# A Nanobody Against a Histidine Kinase from Methanobacteriales

The starting design is a 114-residue nanobody that sits across helices and adjoining loops of a histidine kinase from Methanobacteriales. Nothing here is measured in a laboratory: structures and outcomes alike are computed.

Target, possibly a single domain of the kinase: MLVKEIMNKNIYSIDSSQTIHEALHEMYNHGVERLFIFDKKENPIGVISYKDILLLVGSDETMLDINIVKVSDIMTENVNTIDANDSIQDASNLMLRAEISGLLVTEHEKNVGVITKTDICRIVSISTIIPK

Starting design: QVQLVESGGGLVQVGGSLRLSCVVSGSVTGILLEGWYRQAPGKRREMVADILRGGRANYAGSVKGRFTISRDNAKKTSYLQMNNVKPEDTGVYYCRLIASGPYWGQGTQVTVSS

The two are predicted to dock like this:
Amino acid sequence: MLVKEIMNKNIYSIDSSQTIHEALHEMYNHGVERLFIFDKKENPIGVISYKDILLLVGSDETMLDINIVKVSDIMTENVNTIDANDSIQDASNLMLRAEISGLLVTEHEKNVGVITKTDICRIVSISTIIPK
Amino acid sequence: QVQLVESGGGLVQVGGSLRLSCVVSGSVTGILLEGWYRQAPGKRREMVADILRGGRANYAGSVKGRFTISRDNAKKTSYLQMNNVKPEDTGVYYCRLIASGPYWGQGTQVTVSS
């Protein structure tokens, strides 16, 4: 089973100059756990997740203001990608090795979707035969 | 395992300088924040300085202009340069790391003598 067969084609993004409060709003409004950051040429330059924000503001000893801290202050600049024609096993293994829950999907040097651990779990849950 | 190893603490005279180091050992990914906290006897632990993944540094008002946080990503090391130290800077200094969760060092004593 190929990544492109189960991926979400909607890629949600945010500008790196926006606040992490605005990032949380975008995640909440779209029901997603991460946003991608792209340059003007649509190259992926970052990713930010609600877990990143939770880890920063959830500590009793951290006094960060989510209305001041920018996406660029905390985004991960190493964006993990997978090819749309790769297997869902390859995507699963990459997410496990990198300890991340979602990947940007590319095809022919274009961003074409997102695949998540939830997408993989959905396929397993509706399958009559569990994939090897 | 991830471990934070602090060094550079000790006795320093008022107006003097001291440099603290914190080396991250082990494999860690996704570092969001590296920082320094301190605790004086009978007081709560307080933030001194931190630096976010993107390079933005933040300082407590009591140390701004006197202390500088920096990092060397190649050495997995953060530094706290303490200049013009005052008696109120006395305390145990803790290195902190936020990644997949929070990590703390064991602390290093800084004592400012008059």

Numbering is sequential along each chain and follows no antibody scheme. The binder's CDR2 gathers around target D73. R53 and G54 form backbone hydrogen bonds with it, R56 makes a salt bridge to it, and L52 rests against both it and target I74. Binder L32 and L33 in CDR1, with I98 in CDR3, cover the target's helical L55 and L56. Binder R96 hydrogen-bonds to target S59 and T62, while framework residues Y37 and W104 meet target E61.

Each step changes the best binder so far, called the incumbent, and is judged against it.

## 1. R56W

In this model, R56W appears to leave the binder far worse at binding the target. The arginine pairs with target D73 and donates a hydrogen bond to the backbone of target I68. Tryptophan is bulky and uncharged, so it cannot keep the salt bridge. That loss is a likely cause, although the variant has no reliable pose to inspect.

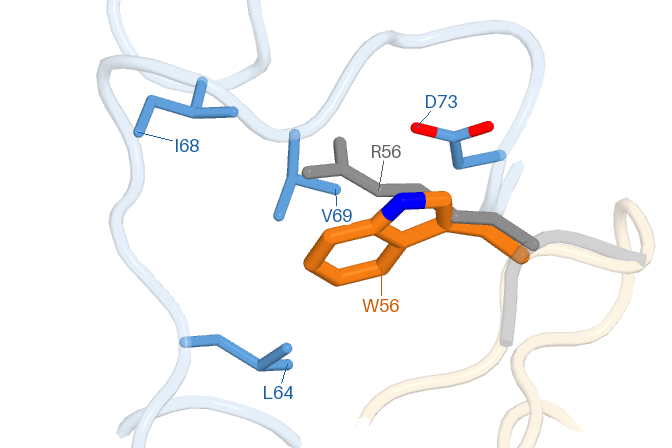
R56W near target L64, I68, V69 and D73, with the old side chain gray, the new one orange and target residues blue. Throughout, dashed lines are the polar contacts of just the one model drawn; the description keeps to bonds found in a majority of the models.

## 2. L52Q

The L52Q variant is predicted to bind much less strongly than the incumbent. Binder L52 lies against target D73 and I74, and with glutamine there the binder cannot be placed with confidence. A polar amide probably pays a price for shedding water beside the nonpolar I74.

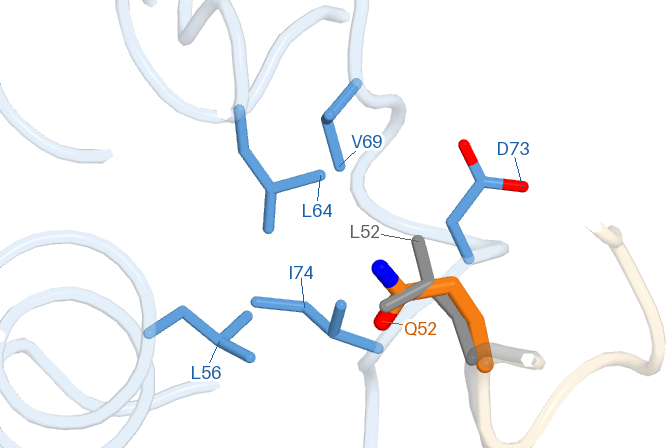
L52Q, laid onto the earlier design's pose, with target L56, L64, V69, D73 and I74.

## 3. R53Y

R53Y makes modelled binding weaker. Besides its backbone bond to target D73, the arginine hydrogen-bonds to target T76 and the backbone of I74 and M75, and lies along I74 and T76. The variant's pose is uncertain, but a rigid ring with one hydroxyl seems unlikely to reach all these partners.

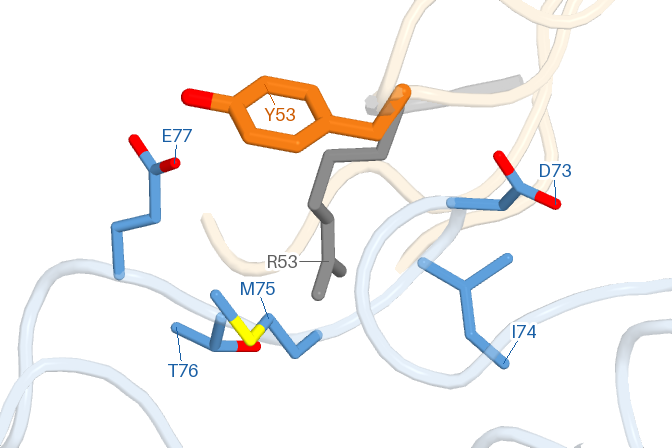
R53Y beside target D73, I74, M75, T76 and E77.

## 4. R56K

For variant R56K, computed affinity is lower than the incumbent's. The loss is smaller than with tryptophan, though again no dependable pose emerges. Lysine keeps the positive charge, so charge alone appears insufficient. Arginine's broad guanidinium group may be what lets one side chain engage both target D73 and the I68 backbone.

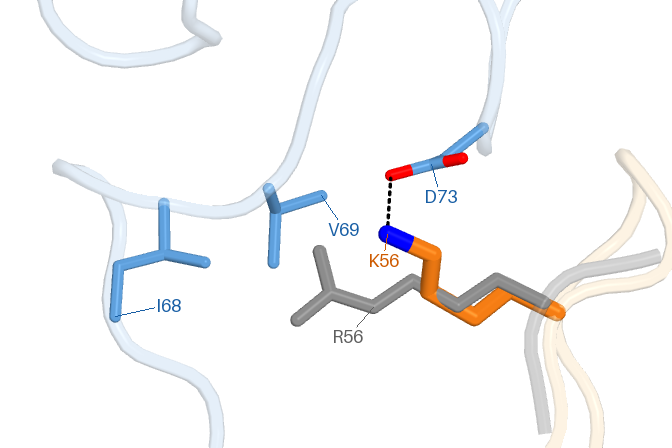
R56K beside target I68, V69 and D73.

## 5. L33I/R53Y

Predicted affinity for the L33I/R53Y variant goes down sharply. Binder L33 normally touches target L56, and the variant's own contacts cannot be assigned. Since R53Y alone costs less, L33I seems to add harm in this combination, perhaps because branching nearer the backbone fits the target leucine less well.

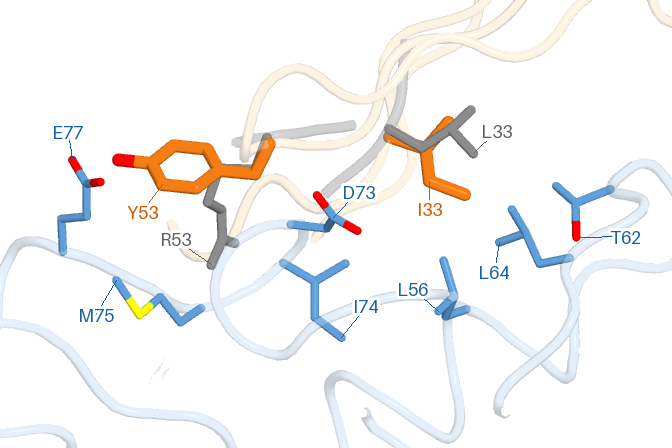
L33I and R53Y with target L56, T62, L64, D73, I74, M75 and E77.

## 6. G54V

Introducing G54V is expected to lower binding greatly. The glycine makes a backbone-to-backbone hydrogen bond with target D73, and the valine variant finds no convincing pose. Glycine permits close approach and backbone angles that valine disfavors, and either property could be needed here.

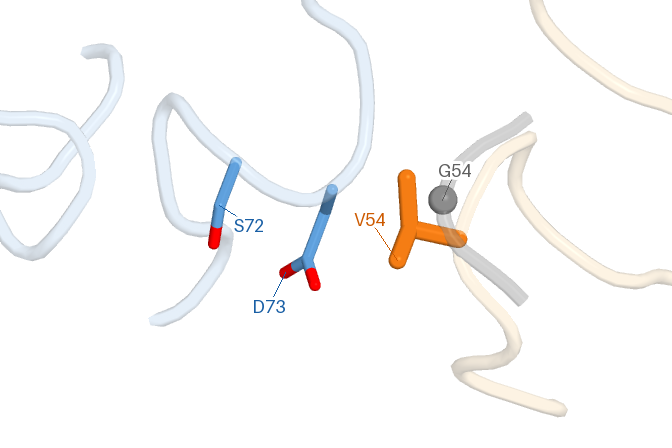
G54V beside target S72 and D73.

## 7. L32I

In this model, L32I appears to leave the binder about as good at binding as before. Leucine contacts target D52, L55 and L56, whereas isoleucine contacts D52 and I74. Elsewhere, binder T29 gains a hydrogen bond to target E99, and binder R53 a salt bridge to target D52. Binder R96 loses its bond to target T62, and W104 its contact with target E61. These shifts may roughly cancel. The starting design remains the incumbent.

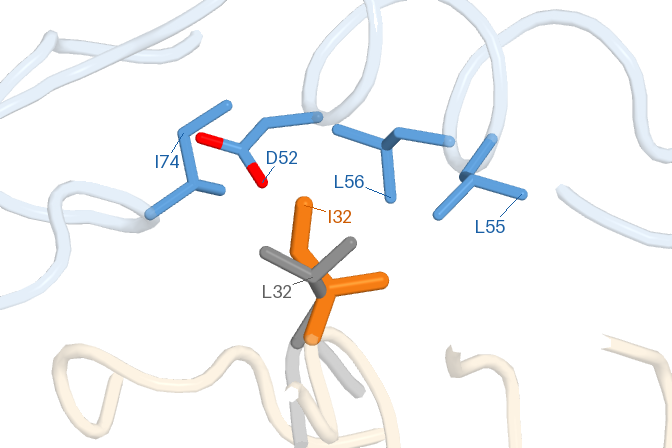
L32I among target D52, L55, L56 and I74.

## 8. R53F

The prediction is that the R53F variant binds less strongly than the incumbent. No trustworthy pose results, but phenylalanine's side chain cannot replace arginine's hydrogen bonds to target I74, M75 and T76. Tyrosine fares similarly, which suggests that this site prefers a flexible hydrogen-bond donor to a ring, with or without a hydroxyl.

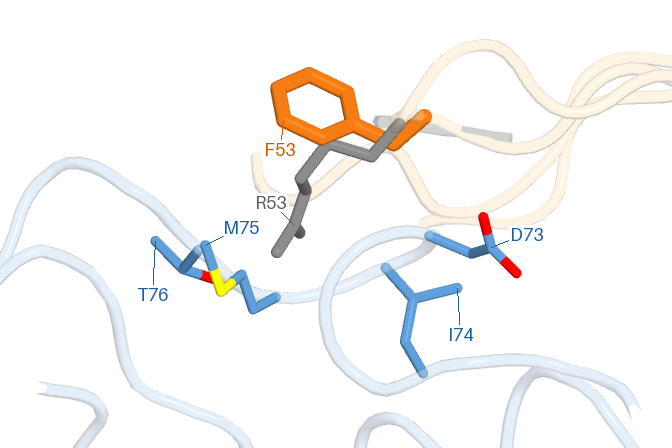
R53F beside target D73, I74, M75 and T76.

## 9. N58F

N58F makes predicted binding far stronger. The asparagine, in CDR2, only grazes target L64, while phenylalanine packs against it. A larger, nonpolar side chain probably buries hydrophobic surface that the small amide leaves exposed, and it gives up no established hydrogen bond to the target from that position. The N58F variant becomes the incumbent.

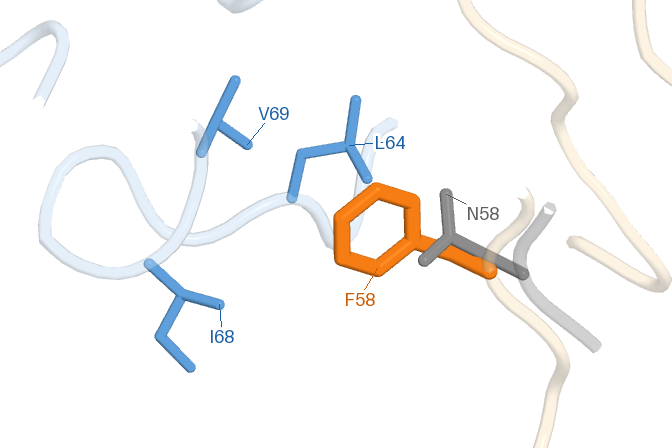
N58F beside target L64, I68 and V69.

## 10. R96H/G101E

For variant R96H/G101E, modelled affinity is higher than the incumbent's. Both changes lie in CDR3. The hydrogen bond from binder R96 to target T62 gives way to a faint histidine contact, and binder position 101 only brushes target L55 as either residue.

Neighboring contacts also move. Binder L33 gains target L64 as F58 loses it, and binder Y37 exchanges its packing and hydrogen bond with target E61 for packing on T62. The benefit may come from this resettling, since the changed residues' own contacts do not explain it. Neither change can be credited alone, and both are carried forward.

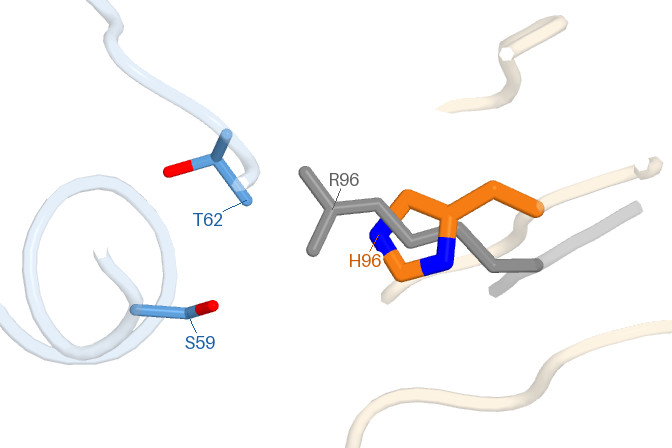
R96H beside target S59 and T62.

## 11. L33W/R56Y

Predicted affinity for the L33W/R56Y variant falls steeply. Binder L33 now touches target L56 and L64, where tryptophan may be too large. Tyrosine removes the charge that pairs with target D73, in keeping with the earlier losses at binder position 56. The variant cannot be reliably placed, and the two effects cannot be separated.

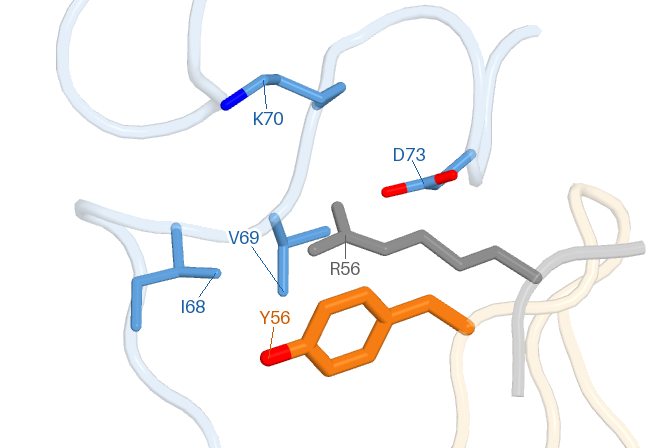
R56Y beside target I68, V69, K70 and D73.

## 12. L32G

Introducing L32G is predicted to lower binding severely. In the incumbent, this leucine nestles among target D52, L55, L56 and I74. Glycine removes the side chain and leaves the pose uncertain. Given the earlier tolerance of isoleucine, the position seems to need nonpolar bulk more than one exact shape, though glycine may also loosen CDR1.

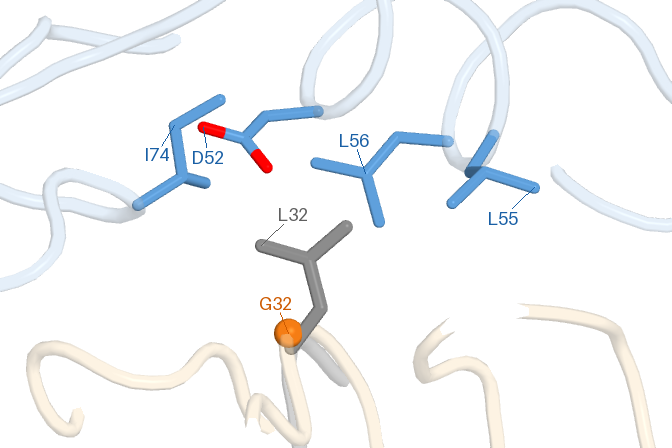
L32G among target D52, L55, L56 and I74.

## 13. L32R/G54R

In this model, L32R/G54R appears to leave the binder much worse at binding. The original residues contact target D52 and D73 respectively, yet offering positive charges to these aspartates yields no credible pose. Arginine may be too polar for the leucine-rich surroundings of binder position 32, or too large for the close backbone contact at 54. Either or both could be responsible.

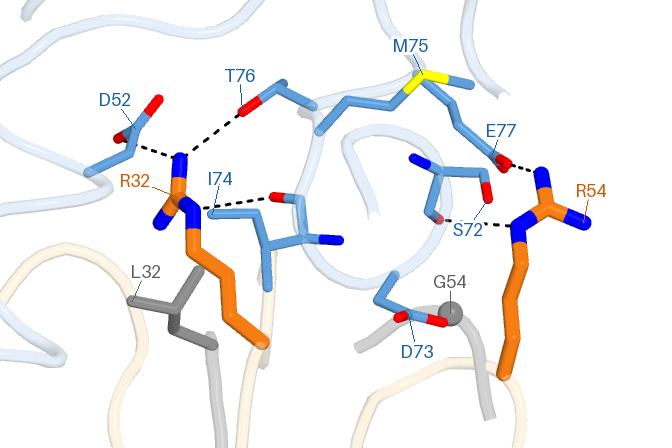
L32R and G54R with target D52, S72, D73, I74, M75, T76 and E77.

## 14. S100W/E101I

The S100W/E101I variant is computed to bind far less strongly than the incumbent. In CDR3, tryptophan merely skims target K51 and L55, as serine does, and isoleucine loses glutamate's marginal contact with L55. Target L64 passes from binder L33 back to F58, and binder Y37 regains target E61. This partly reverses the shifts of step 10 but does not clearly explain so large a loss. The incumbent stays.

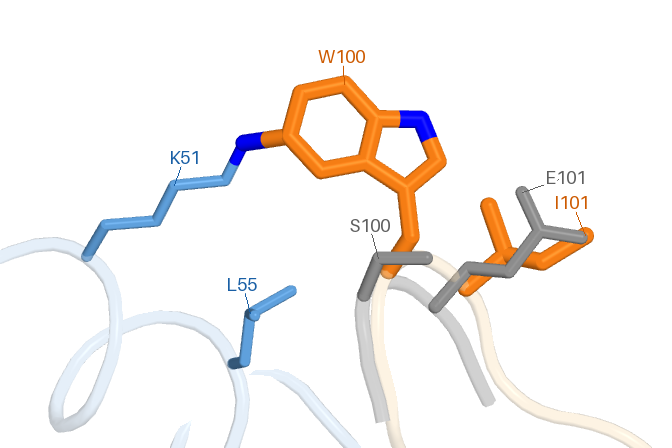
S100W and E101I near target K51 and L55.

## 15. A57L

A57L makes predicted binding stronger. Neither alanine nor leucine makes lasting contact with the target, so the contacts do not explain the gain. The residue lies between binder R56 and F58 and might steady that part of CDR2, but this is conjecture. The change is kept.

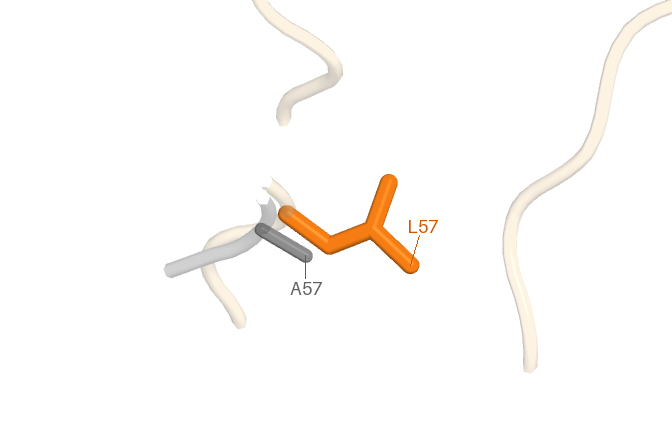
A57L, with no target residue close enough to be drawn.

## The resulting design

The best design overall carries A57L/N58F/R96H/G101E. It is predicted to bind far better than the start, and its interface is modelled with confidence.

Final design: QVQLVESGGGLVQVGGSLRLSCVVSGSVTGILLEGWYRQAPGKRREMVADILRGGRLFYAGSVKGRFTISRDNAKKTSYLQMNNVKPEDTGVYYCHLIASEPYWGQGTQVTVSS

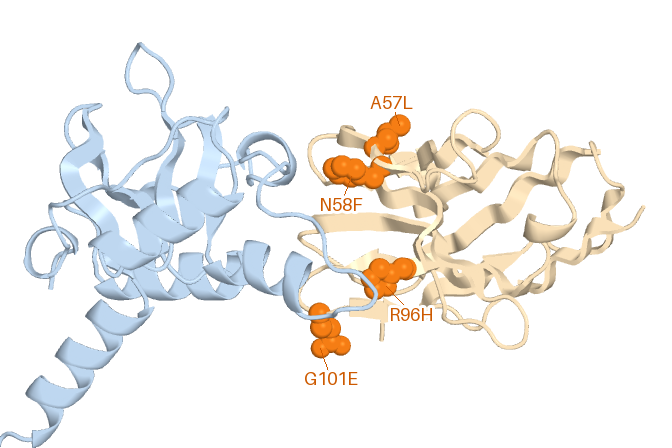
The whole final complex, with the target pale blue, the binder pale orange and the side chains that differ from the start as orange spheres.

## What the target wants from a binder

The predictions favor a precise polar fit between CDR2 and the stretch around target D73. In the final design, binder R56 links target D73 and the I68 backbone, binder R53 hydrogen-bonds to target T76 and the I74 backbone, and binder G54 pairs with the D73 backbone. Every variant that replaces one of these is predicted to bind worse, even the conservative R56K.

Around this center, the predictions favor nonpolar side chains. Binder L32, L33, L52 and I98 together cover target L55, L56, L64, V69 and I74, and isoleucine is tolerated at 32. Phenylalanine at binder position 58 brings the largest computed gain, first meeting target L64 and finally resting on I68 and V69. Binder L57 and the H96/E101 pair are also favored, for less evident reasons. At the target's E61–T62 loop, binder Y37, H96 and W104 lie against T62, and binder R45 forms a salt bridge with E61.

The predictions argue against aromatic replacements for the two CDR2 arginines, a bulky residue at binder position 54, glutamine at 52 and glycine at 32. They also disfavor the pairs L32R/G54R and S100W/E101I, which suggests that added charge or hydrophobic bulk is no advantage unless it fits its surroundings.